The target is a DUF6984 domain-containing protein from Delftia: MSEELPLHDNSARLLRAEEKALLSAMLSQQKKIPDVENRIALARVYDMSDGGMGSIKFVGSDENTLGENLAEASYFDDDGVQVIITVYGDEAGNLYEVDFWRVDFLPLKKYPQPDSLKLVG

The starting antibody Fv, numbered sequentially along each chain: VH: QVQLQESGPGLVKPSETLSLTCTVSGGSVISDFWSWIRQPPGKGLEWIGYIFLSGSTKYNPSLKSRVTISVDTAKNQFSLNLNSVTAADTAVYYCARTTYVIDDYLDYPSGLDVWGQGTPVTVSS VL: DIVMTQSPLSLPVTPGEPASMSCRSSQSLLTSAESKRLDWYLQKPGQSPQLLIYLLSNRASGVSDRFSGSGSGTNFTLKISRVEAEDVGVYYCMQRGPGGNTFGPGTKVDIK

Predicted starting complex, target first:
């Protein structure tokens, strides 16, 4: 019986280059996060148990309260299925979570390039 | 308006395969999510699975080993096969649609917004 | 696996008055977006289910503005601002996720 427990620091990692590029693109218009590039460079994250859609949670955020969306975007995966990406902040506006919703809940086939994104406002 | 109608045998013997078909009218089977849901007598709803864009499938983990959902584009139908049935599979079976709009990248899939009338299936020797 | 519960299981109501029911998921450890992918359905006596609310708070087409959905974390609420006789039936929540979709057991709404 394999039951995965909640997120733990022992699985934590730095952001991958493609994750940093995604977050830079999605947060480029966000004025609420000072020094966003340094925060991205040093951030540690867990992979979430979302069925391989690529969602990540920022280390330490589970001690905080979920706040507002900081950014939202979409793209089409390699097989034409829409993927919706939401960057959540905590109540103080710090990075909380990046959620990927491939609308059929199957694993991502291709991680988004920044130019393939349709950003929301 | 999209309309859905389930068809298939009302009685299936134990250990056999239950096969149901949902006919789609007023829309195309290749464009949205197409789901099967069942409801045992006097009980609640149980989601069985869906097929999306004629190819992507997702199934209820408790049924996954016995279930297949498929599309017949020529007939504009989608189908459920449930293998090795027992009395526990006796239920009303519904087909349903989730609308998916691809013209706006931020249109989210709705819920199960169109349902068939349901077809009762009894598993009995 | 996510288990959904609903409360109350039986809800007697009076026409003209407000009503409220709740739905709870057993698992808050998935993504925050998963807690927002919660739908509500009504099954009137002898009928197929019908969509009321999708993605926490969006009313389906043709659904009265008397119905509203809300929630956060693992707790979700459906409210009827003014009950009408045609609101009788069983209300189901359903959560969508990578492990599949899960219905709650239902809240049966009856006129007193």
């Amino acid at each position: 019986m394999s039951e995965e427990l909640p997120l733990h620091d022992n699985s934590a990692r730095l952001l991958r280059a493609e994750e940093k590029a995604l977050l830079s693109a999605m947060l480029s218009q966000q004025k609420k996060i000072p020094d966003v590039e340094n925060r991205i460079a040093l951030a540690r994250v867990y992979d979430m148990s979302d069925g391989g859609m690529g969602s990540i949670k920022f280390v330490g955020s589970d001690e905080n309260t979920l706040g507002e969306n900081l950014a939202e975007a979409s793209y089409f995966d390699d097989d034409g299925v829409q993927v919706i990406i939401t960057v959540y902040g905590d109540e103080a506006g710090n990075l909380y979570e990046v959620d990927f919703w491939r609308v059929d809940f199957l694993p991502l086939k291709k991680y988004p390039q920044p130019d393939s994104l349709k950003l929301v406002g | 308006q999209v309309q859905l109608q389930e068809s298939g045998p009302g009685l299936v013997k134990p250990s056999e395969t239950l096969s149901l078909t949902c006919t789609v009218s007023g829309g195309s089977v290749i464009s949205d999510f197409w789901s099967w849901i069942r409801q045992p007598p006097g009980k609640g709803l149980e989601w069985i699975g869906y097929i999306f864009l004629s190819g992507s499938t997702k199934y209820n983990p408790s049924l996954k080993s016995r279930v297949t959902i498929s599309v017949d584009t020529a007939k504009n139908q989608f189908s459920l096969n449930l293998n090795s049935v027992t009395a526990a599979d006796t239920a009303v079976y519904y087909c349903a649609r989730t609308t998916y709009v691809i013209d706006d990248y931020l249109d989210y899939p709705s819920g199960l917004d169109v349902w068939g009338q349901g077809t009762p299936v009894t598993v009995s020797s | 696996d996510i288990v959904m519960t609903q409360s109350p299981l039986s809800l007697p109501v009076t026409p003209g008055e407000p009503a409220s029911m709740s739905c709870r998921s057993s698992q808050s450890l998935l993504t925050s977006a998963e807690s927002k992918r919660l739908d509500w359905y009504l099954q009137k006596p002898g009928q197929s289910p019908q969509l009321l609310i999708y993605l926490l708070s969006n009313r389906a087409s043709g659904v009265s503005d008397r119905f509203s959905g809300s929630g956060s974390g693992t707790n979700f609420t459906l409210k009827i601002s003014r009950v009408e006789a045609e609101d009788v039936g069983v209300y189901y929540c359903m959560q969508r996720g990578p492990g599949g979709n899960t219905f709650g057991p239902g809240t049966k709404v009856d006129i007193k």

Every structure and binding effect here is computed rather than measured, so however plausible, each remains a prediction.

## Trial 1

Would I regret ordering heavy F52L with light S32L/G97I?

Probably; predicted binding gets far worse. In the starting design, heavy F52 (CDR-H2) rests against target V81, V103 and D104, light S32 (CDR-L1) hydrogen-bonds to target E97, and light G97 (CDR-L3) grazes target F105. Leucine supplies neither ring nor hydroxyl, which may matter, but the variant cannot be placed reliably.

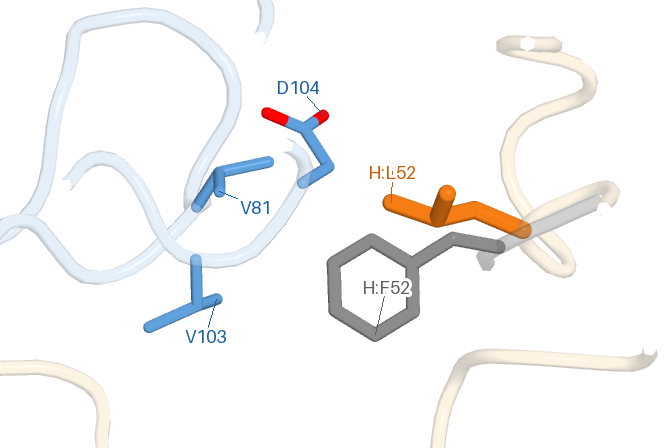
Heavy F52L overlaid on the earlier pose, with the old side chain gray, the new orange, and target V81, V103 and D104 blue. Each close-up shows one of several predicted models, with close polar atoms joined by dashes; the description keeps to bonds found in a majority of the models.

## Trial 2

Is the interaction likely to be reinforced by heavy I102A with light G97L?

No, it is predicted to be severely undermined. Heavy I102 (CDR-H3) only brushes target F76 beforehand, and no dependable pose emerges afterward. Both bulky replacements of light G97 accompany large losses, suggesting a need for glycine's size or flexibility, though neither is tested alone.

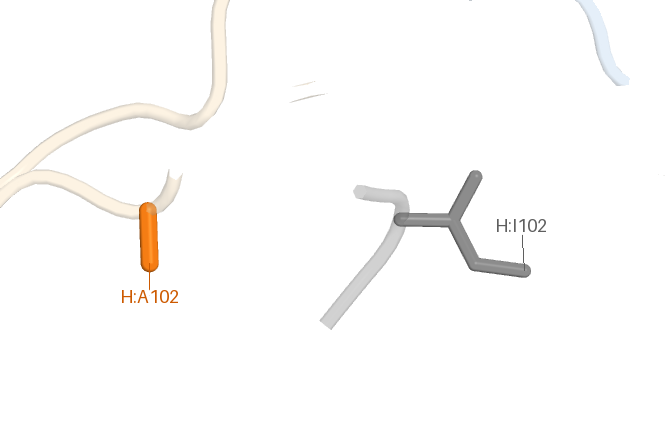
Heavy I102A overlaid on the earlier pose, with no target residue near enough to draw.

## Trial 3

Any binding benefit from heavy S56V with light R96M?

None; the pair is a major predicted liability. Valine lacks the hydroxyl through which heavy S56 (CDR-H2) bonds to target D104. Methionine lacks the flat, charged tip of light R96 (CDR-L3), which may suit the adjoining ring of target F105. The new contacts are too uncertain to read.

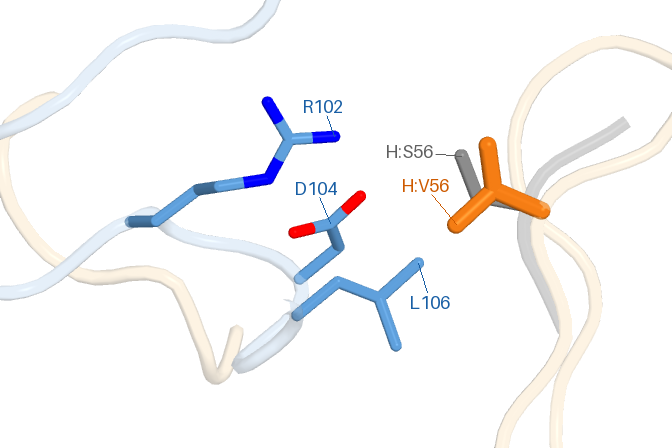
Heavy S56V overlaid on the earlier pose, beside target R102, D104 and L106.

## Trial 4

Does heavy D107Q/P109F with light P98R represent an improvement in binding?

No, a predicted regression. Each new residue adds contact: in CDR-H3, heavy Q107 hydrogen-bonds to target E72 and heavy F109 reaches target I84, while light R98 (CDR-L3) reaches target M53. However, heavy Y108 loses its hold on target E72, I84 and W101, perhaps displaced by its larger neighbors.

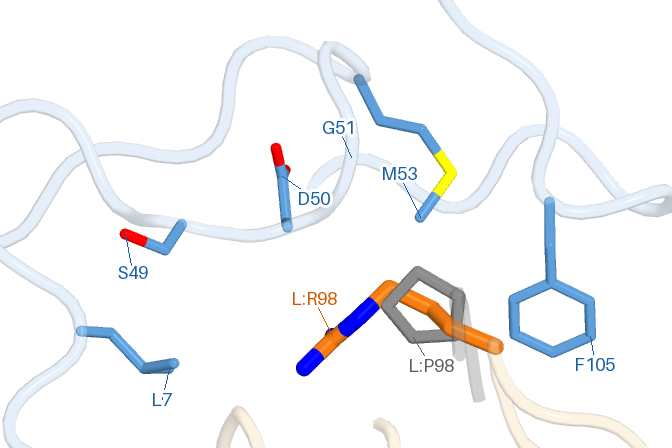
Light P98R beside target D50, G51, M53 and F105.

## Trial 5

Is heavy L53W/P109D something I'd regret ordering?

Probably; modelled binding is much worse. Heavy L53 (CDR-H2) skims target V81 and heavy P109 sits against target W101 and V103, but neither replacement keeps a steady contact. Aspartate's charge plausibly suits that hydrophobic patch poorly, and heavy Y108 again loses its bond to target E72.

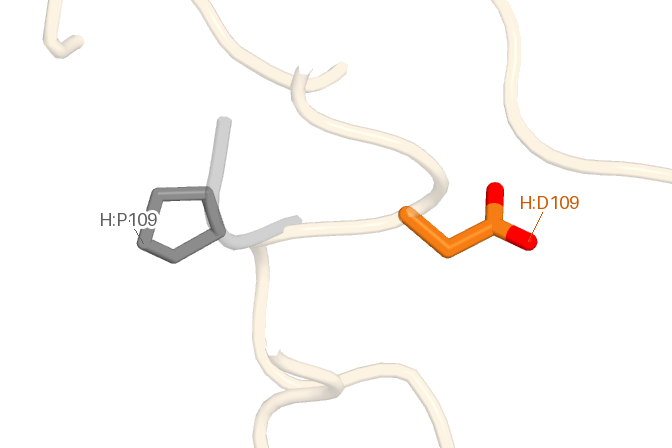
Heavy P109D, with the old binder overlaid on the new pose and no target residue near enough to draw.

## Trial 6

Is heavy F33Y/V101F/Y105E likely to reinforce the interaction?

No, it is expected to undermine it. Heavy F33Y (CDR-H1) trades packing against target V103 and D104 for a hydrogen bond to the V103 backbone, possibly a poor exchange. In CDR-H3, heavy F101 gains only a faint touch on target Q82, while heavy Y105E gives up glancing contact with target S74 and Q82.

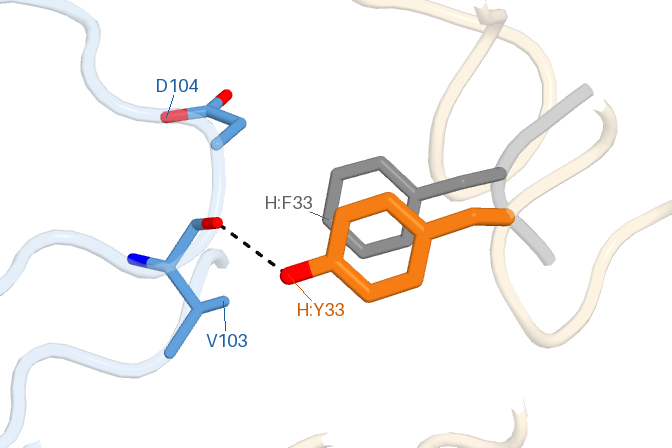
Heavy F33Y beside target V103 and D104.

## Trial 7

Any binding benefit from heavy T57Q with light S32G/R96P?

None; the computed loss is large. Heavy T57 (CDR-H2) hardly meets target L106, so the light swaps are likelier causes. Glycine removes a hydroxyl that bonds to target E97, and proline replaces the arginine lying against target F105. No trustworthy pose is available to confirm this.

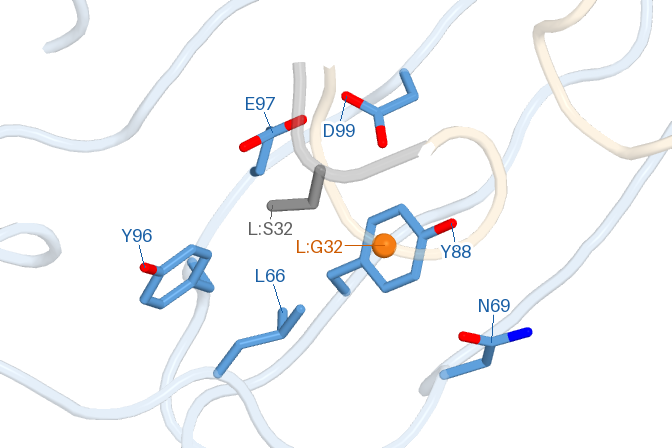
Light S32G overlaid on the earlier pose, near target L66, Y88 and E97.

## Trial 8

Does the heavy S56N/K58L variant represent an improvement in binding?

Yes, a predicted improvement, and it becomes the incumbent. In CDR-H2, heavy N56 keeps serine's hydrogen bond to target D104 and adds packing against target L106. Heavy L58 merely grazes target D104, F105 and L106, whereas lysine leans on F105. The longer reach of the amide may explain the gain, but the swaps are not separated.

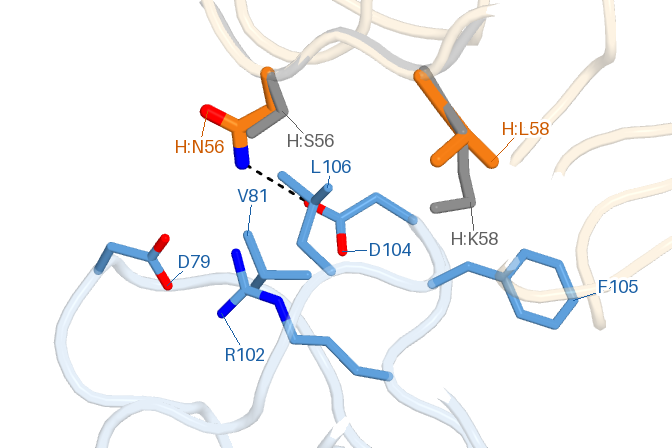
Heavy S56N/K58L beside target D104, F105 and L106.

## Trial 9

Would I regret ordering heavy L58G/P109M with light L29Y?

Probably; predicted binding falls far below the incumbent's. Heavy G58 has no steady contact, and heavy M109 keeps target W101 but loses V103. Light position 29 (CDR-L1) stays off the target. With aromatic, acidic and flexible replacements all accompanying losses, heavy P109 may help shape its loop.

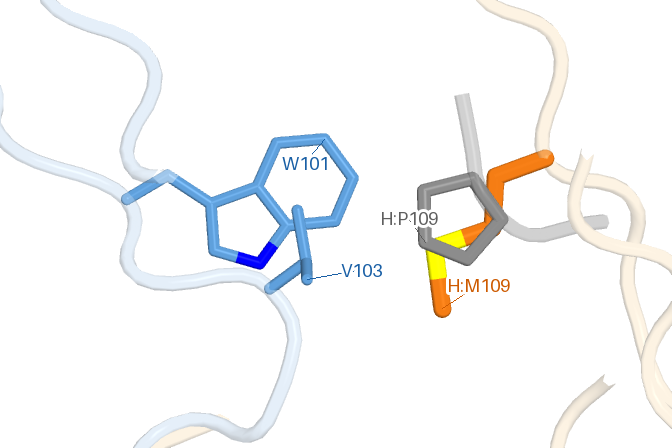
Heavy P109M beside target W101 and V103.

## Trial 10

Is the interaction likely to be reinforced by heavy F52Y with light A33F?

No, it is predicted to stay about as is. Heavy Y52 retains target V81 and D104 but drops V103, and light F33 (CDR-L1) retains target D99 but drops Y88. A new backbone hydrogen bond from heavy D107 to target Q82 may offset these and other losses, including heavy Y108's bond to target E72. Neither swap is kept.

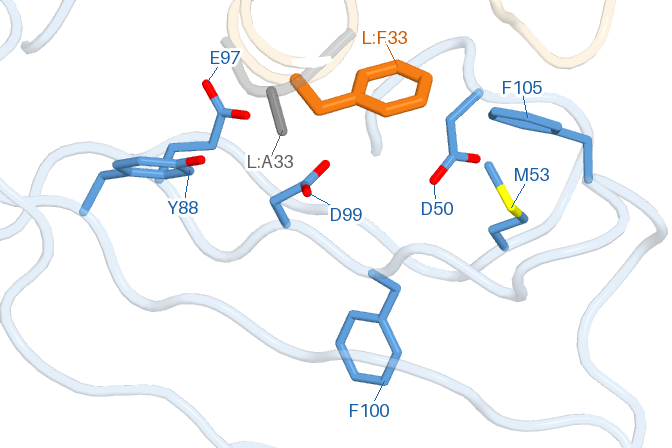
Light A33F near target Y88, E97 and D99.

## Trial 11

Any binding benefit from light L29I/L30N?

No real benefit or harm is predicted, so the incumbent stays. Light position 29 still makes no steady contact, and light N30 brushes target M48 where leucine also brushes S49. These CDR-L1 side chains seem peripheral enough to tolerate the swaps.

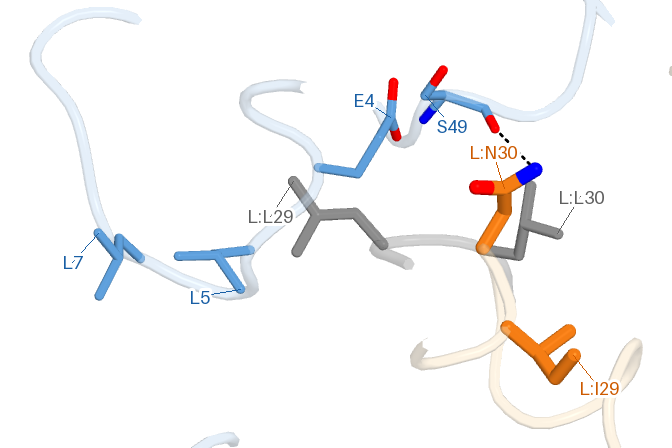
Light L29I/L30N near target E4, L5, L7 and S49.

## Trial 12

Does heavy Y50K/I102Y with light P98K improve binding?

No, it is a steep computed regression. Heavy Y50 (CDR-H2) presses against target D104 and bonds to its backbone, while lysine does neither, despite its complementary charge. Heavy I102Y loses target F76, and light P98K keeps target F105 but loses D50 and G51. New CDR-H3 packing elsewhere apparently cannot compensate.

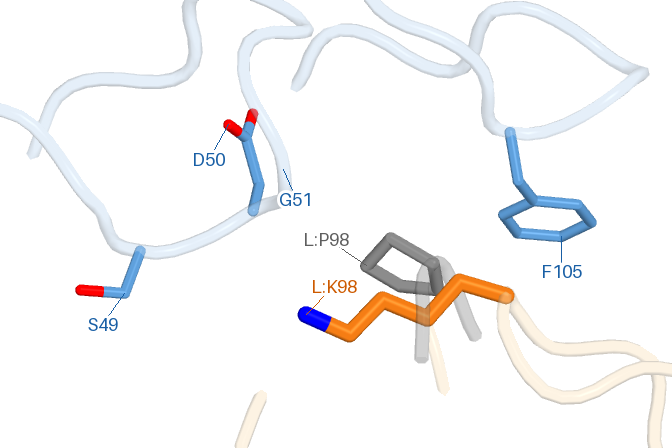
Light P98K beside target S49, D50, G51 and F105.

## Trial 13

Is light T31V/R96T something I'd regret ordering?

Probably; binding is expected to be far worse. In the incumbent, light T31 (CDR-L1) touches target M48 and hydrogen-bonds to target D99. Valine keeps its shape but lacks the hydroxyl. As with the other variants lacking light R96, no convincing pose is found, which points toward that arginine without isolating it.

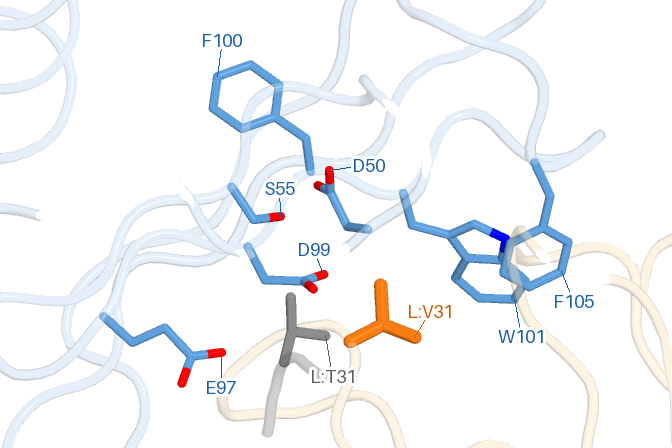
Light T31V overlaid on the earlier pose, near target D50, S55 and D99.

## Trial 14

Is heavy L106I/S110P with light S35K likely to reinforce the interaction?

Yes, it is predicted to be reinforced, and this becomes the incumbent. Heavy L106 (CDR-H3) has no steady contact beforehand, whereas isoleucine settles across target strand residues E72, A73, S74, I84 and V120. The backbone of heavy D103 also gains a bond to target K118. Heavy position 110 (CDR-H3) and light position 35 (CDR-L1) lack steady contacts before and after. Isoleucine's branching may fit the strands better, or proline may stiffen the loop, so no single swap earns the credit.

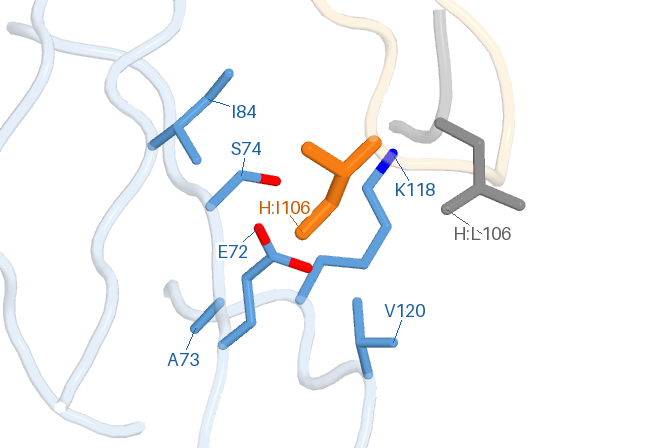
Heavy L106I beside target E72, A73, S74, I84, K118 and V120.

## Trial 15

Any binding benefit from heavy Y105G with light L30V/R37Y?

None; the set is a predicted liability. In CDR-L1, light Y37 keeps arginine's packing against target W101 and F105 and adds a bond to D99, while light V30 gains target S49 and D50. Heavy G105 grazes the same residues as tyrosine. These contacts don't explain the decline, but losses elsewhere might: heavy F52 from target V103, heavy L58 from target F105, and heavy D103 from target K118.

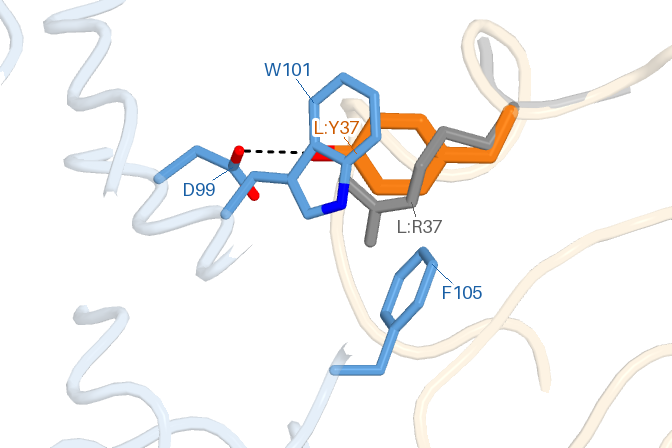
Light R37Y beside target D99, W101 and F105.

## Which design comes out ahead?

The best design carries heavy S56N/K58L/L106I/S110P and light S35K, and is predicted to bind far better than the start.

Its sequence: VH: QVQLQESGPGLVKPSETLSLTCTVSGGSVISDFWSWIRQPPGKGLEWIGYIFLSGNTLYNPSLKSRVTISVDTAKNQFSLNLNSVTAADTAVYYCARTTYVIDDYIDYPPGLDVWGQGTPVTVSS VL: DIVMTQSPLSLPVTPGEPASMSCRSSQSLLTSAEKKRLDWYLQKPGQSPQLLIYLLSNRASGVSDRFSGSGSGTNFTLKISRVEAEDVGVYYCMQRGPGGNTFGPGTKVDIK

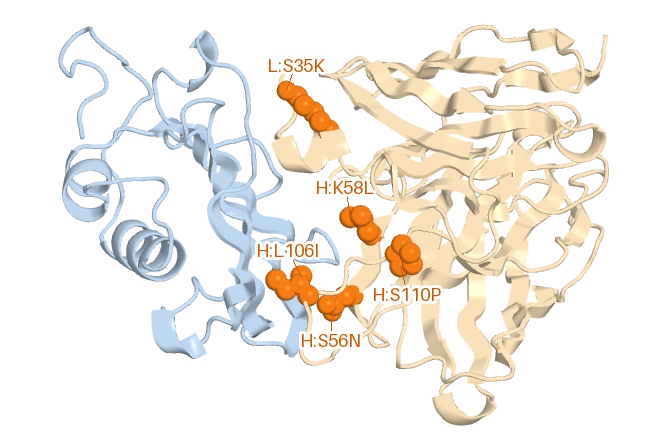
The final complex, with the target pale blue, the binder pale orange, and side chains that differ from the start as orange spheres.

## What does this target want from a binder?

The predictions favor rings around target V103 and D104, supplied by heavy F33, Y50 and F52 (where tyrosine appears tolerated), plus a hydrogen-bonding side chain such as asparagine at heavy 56, paired with leucine at heavy 58. Across the target's strands, they favor a branched hydrophobic residue at heavy 106, tyrosine at heavy 108 against target E72, I84 and W101, and proline at heavy 109.

On the light chain, they favor small hydroxyl-bearing T31 and S32 near target E97 and D99. Light R37, R96 and P98 surround target F105, with glycine retained at light 97.

Because swaps always come in groups, the cautions are inferences. The predictions argue against replacing light R96 or heavy P109, enlarging light G97, stripping hydrogen-bonding groups that face the target's acidic residues, and putting charges where rings pack. An added contact is no guarantee of better predicted binding, especially when neighboring residues lose theirs.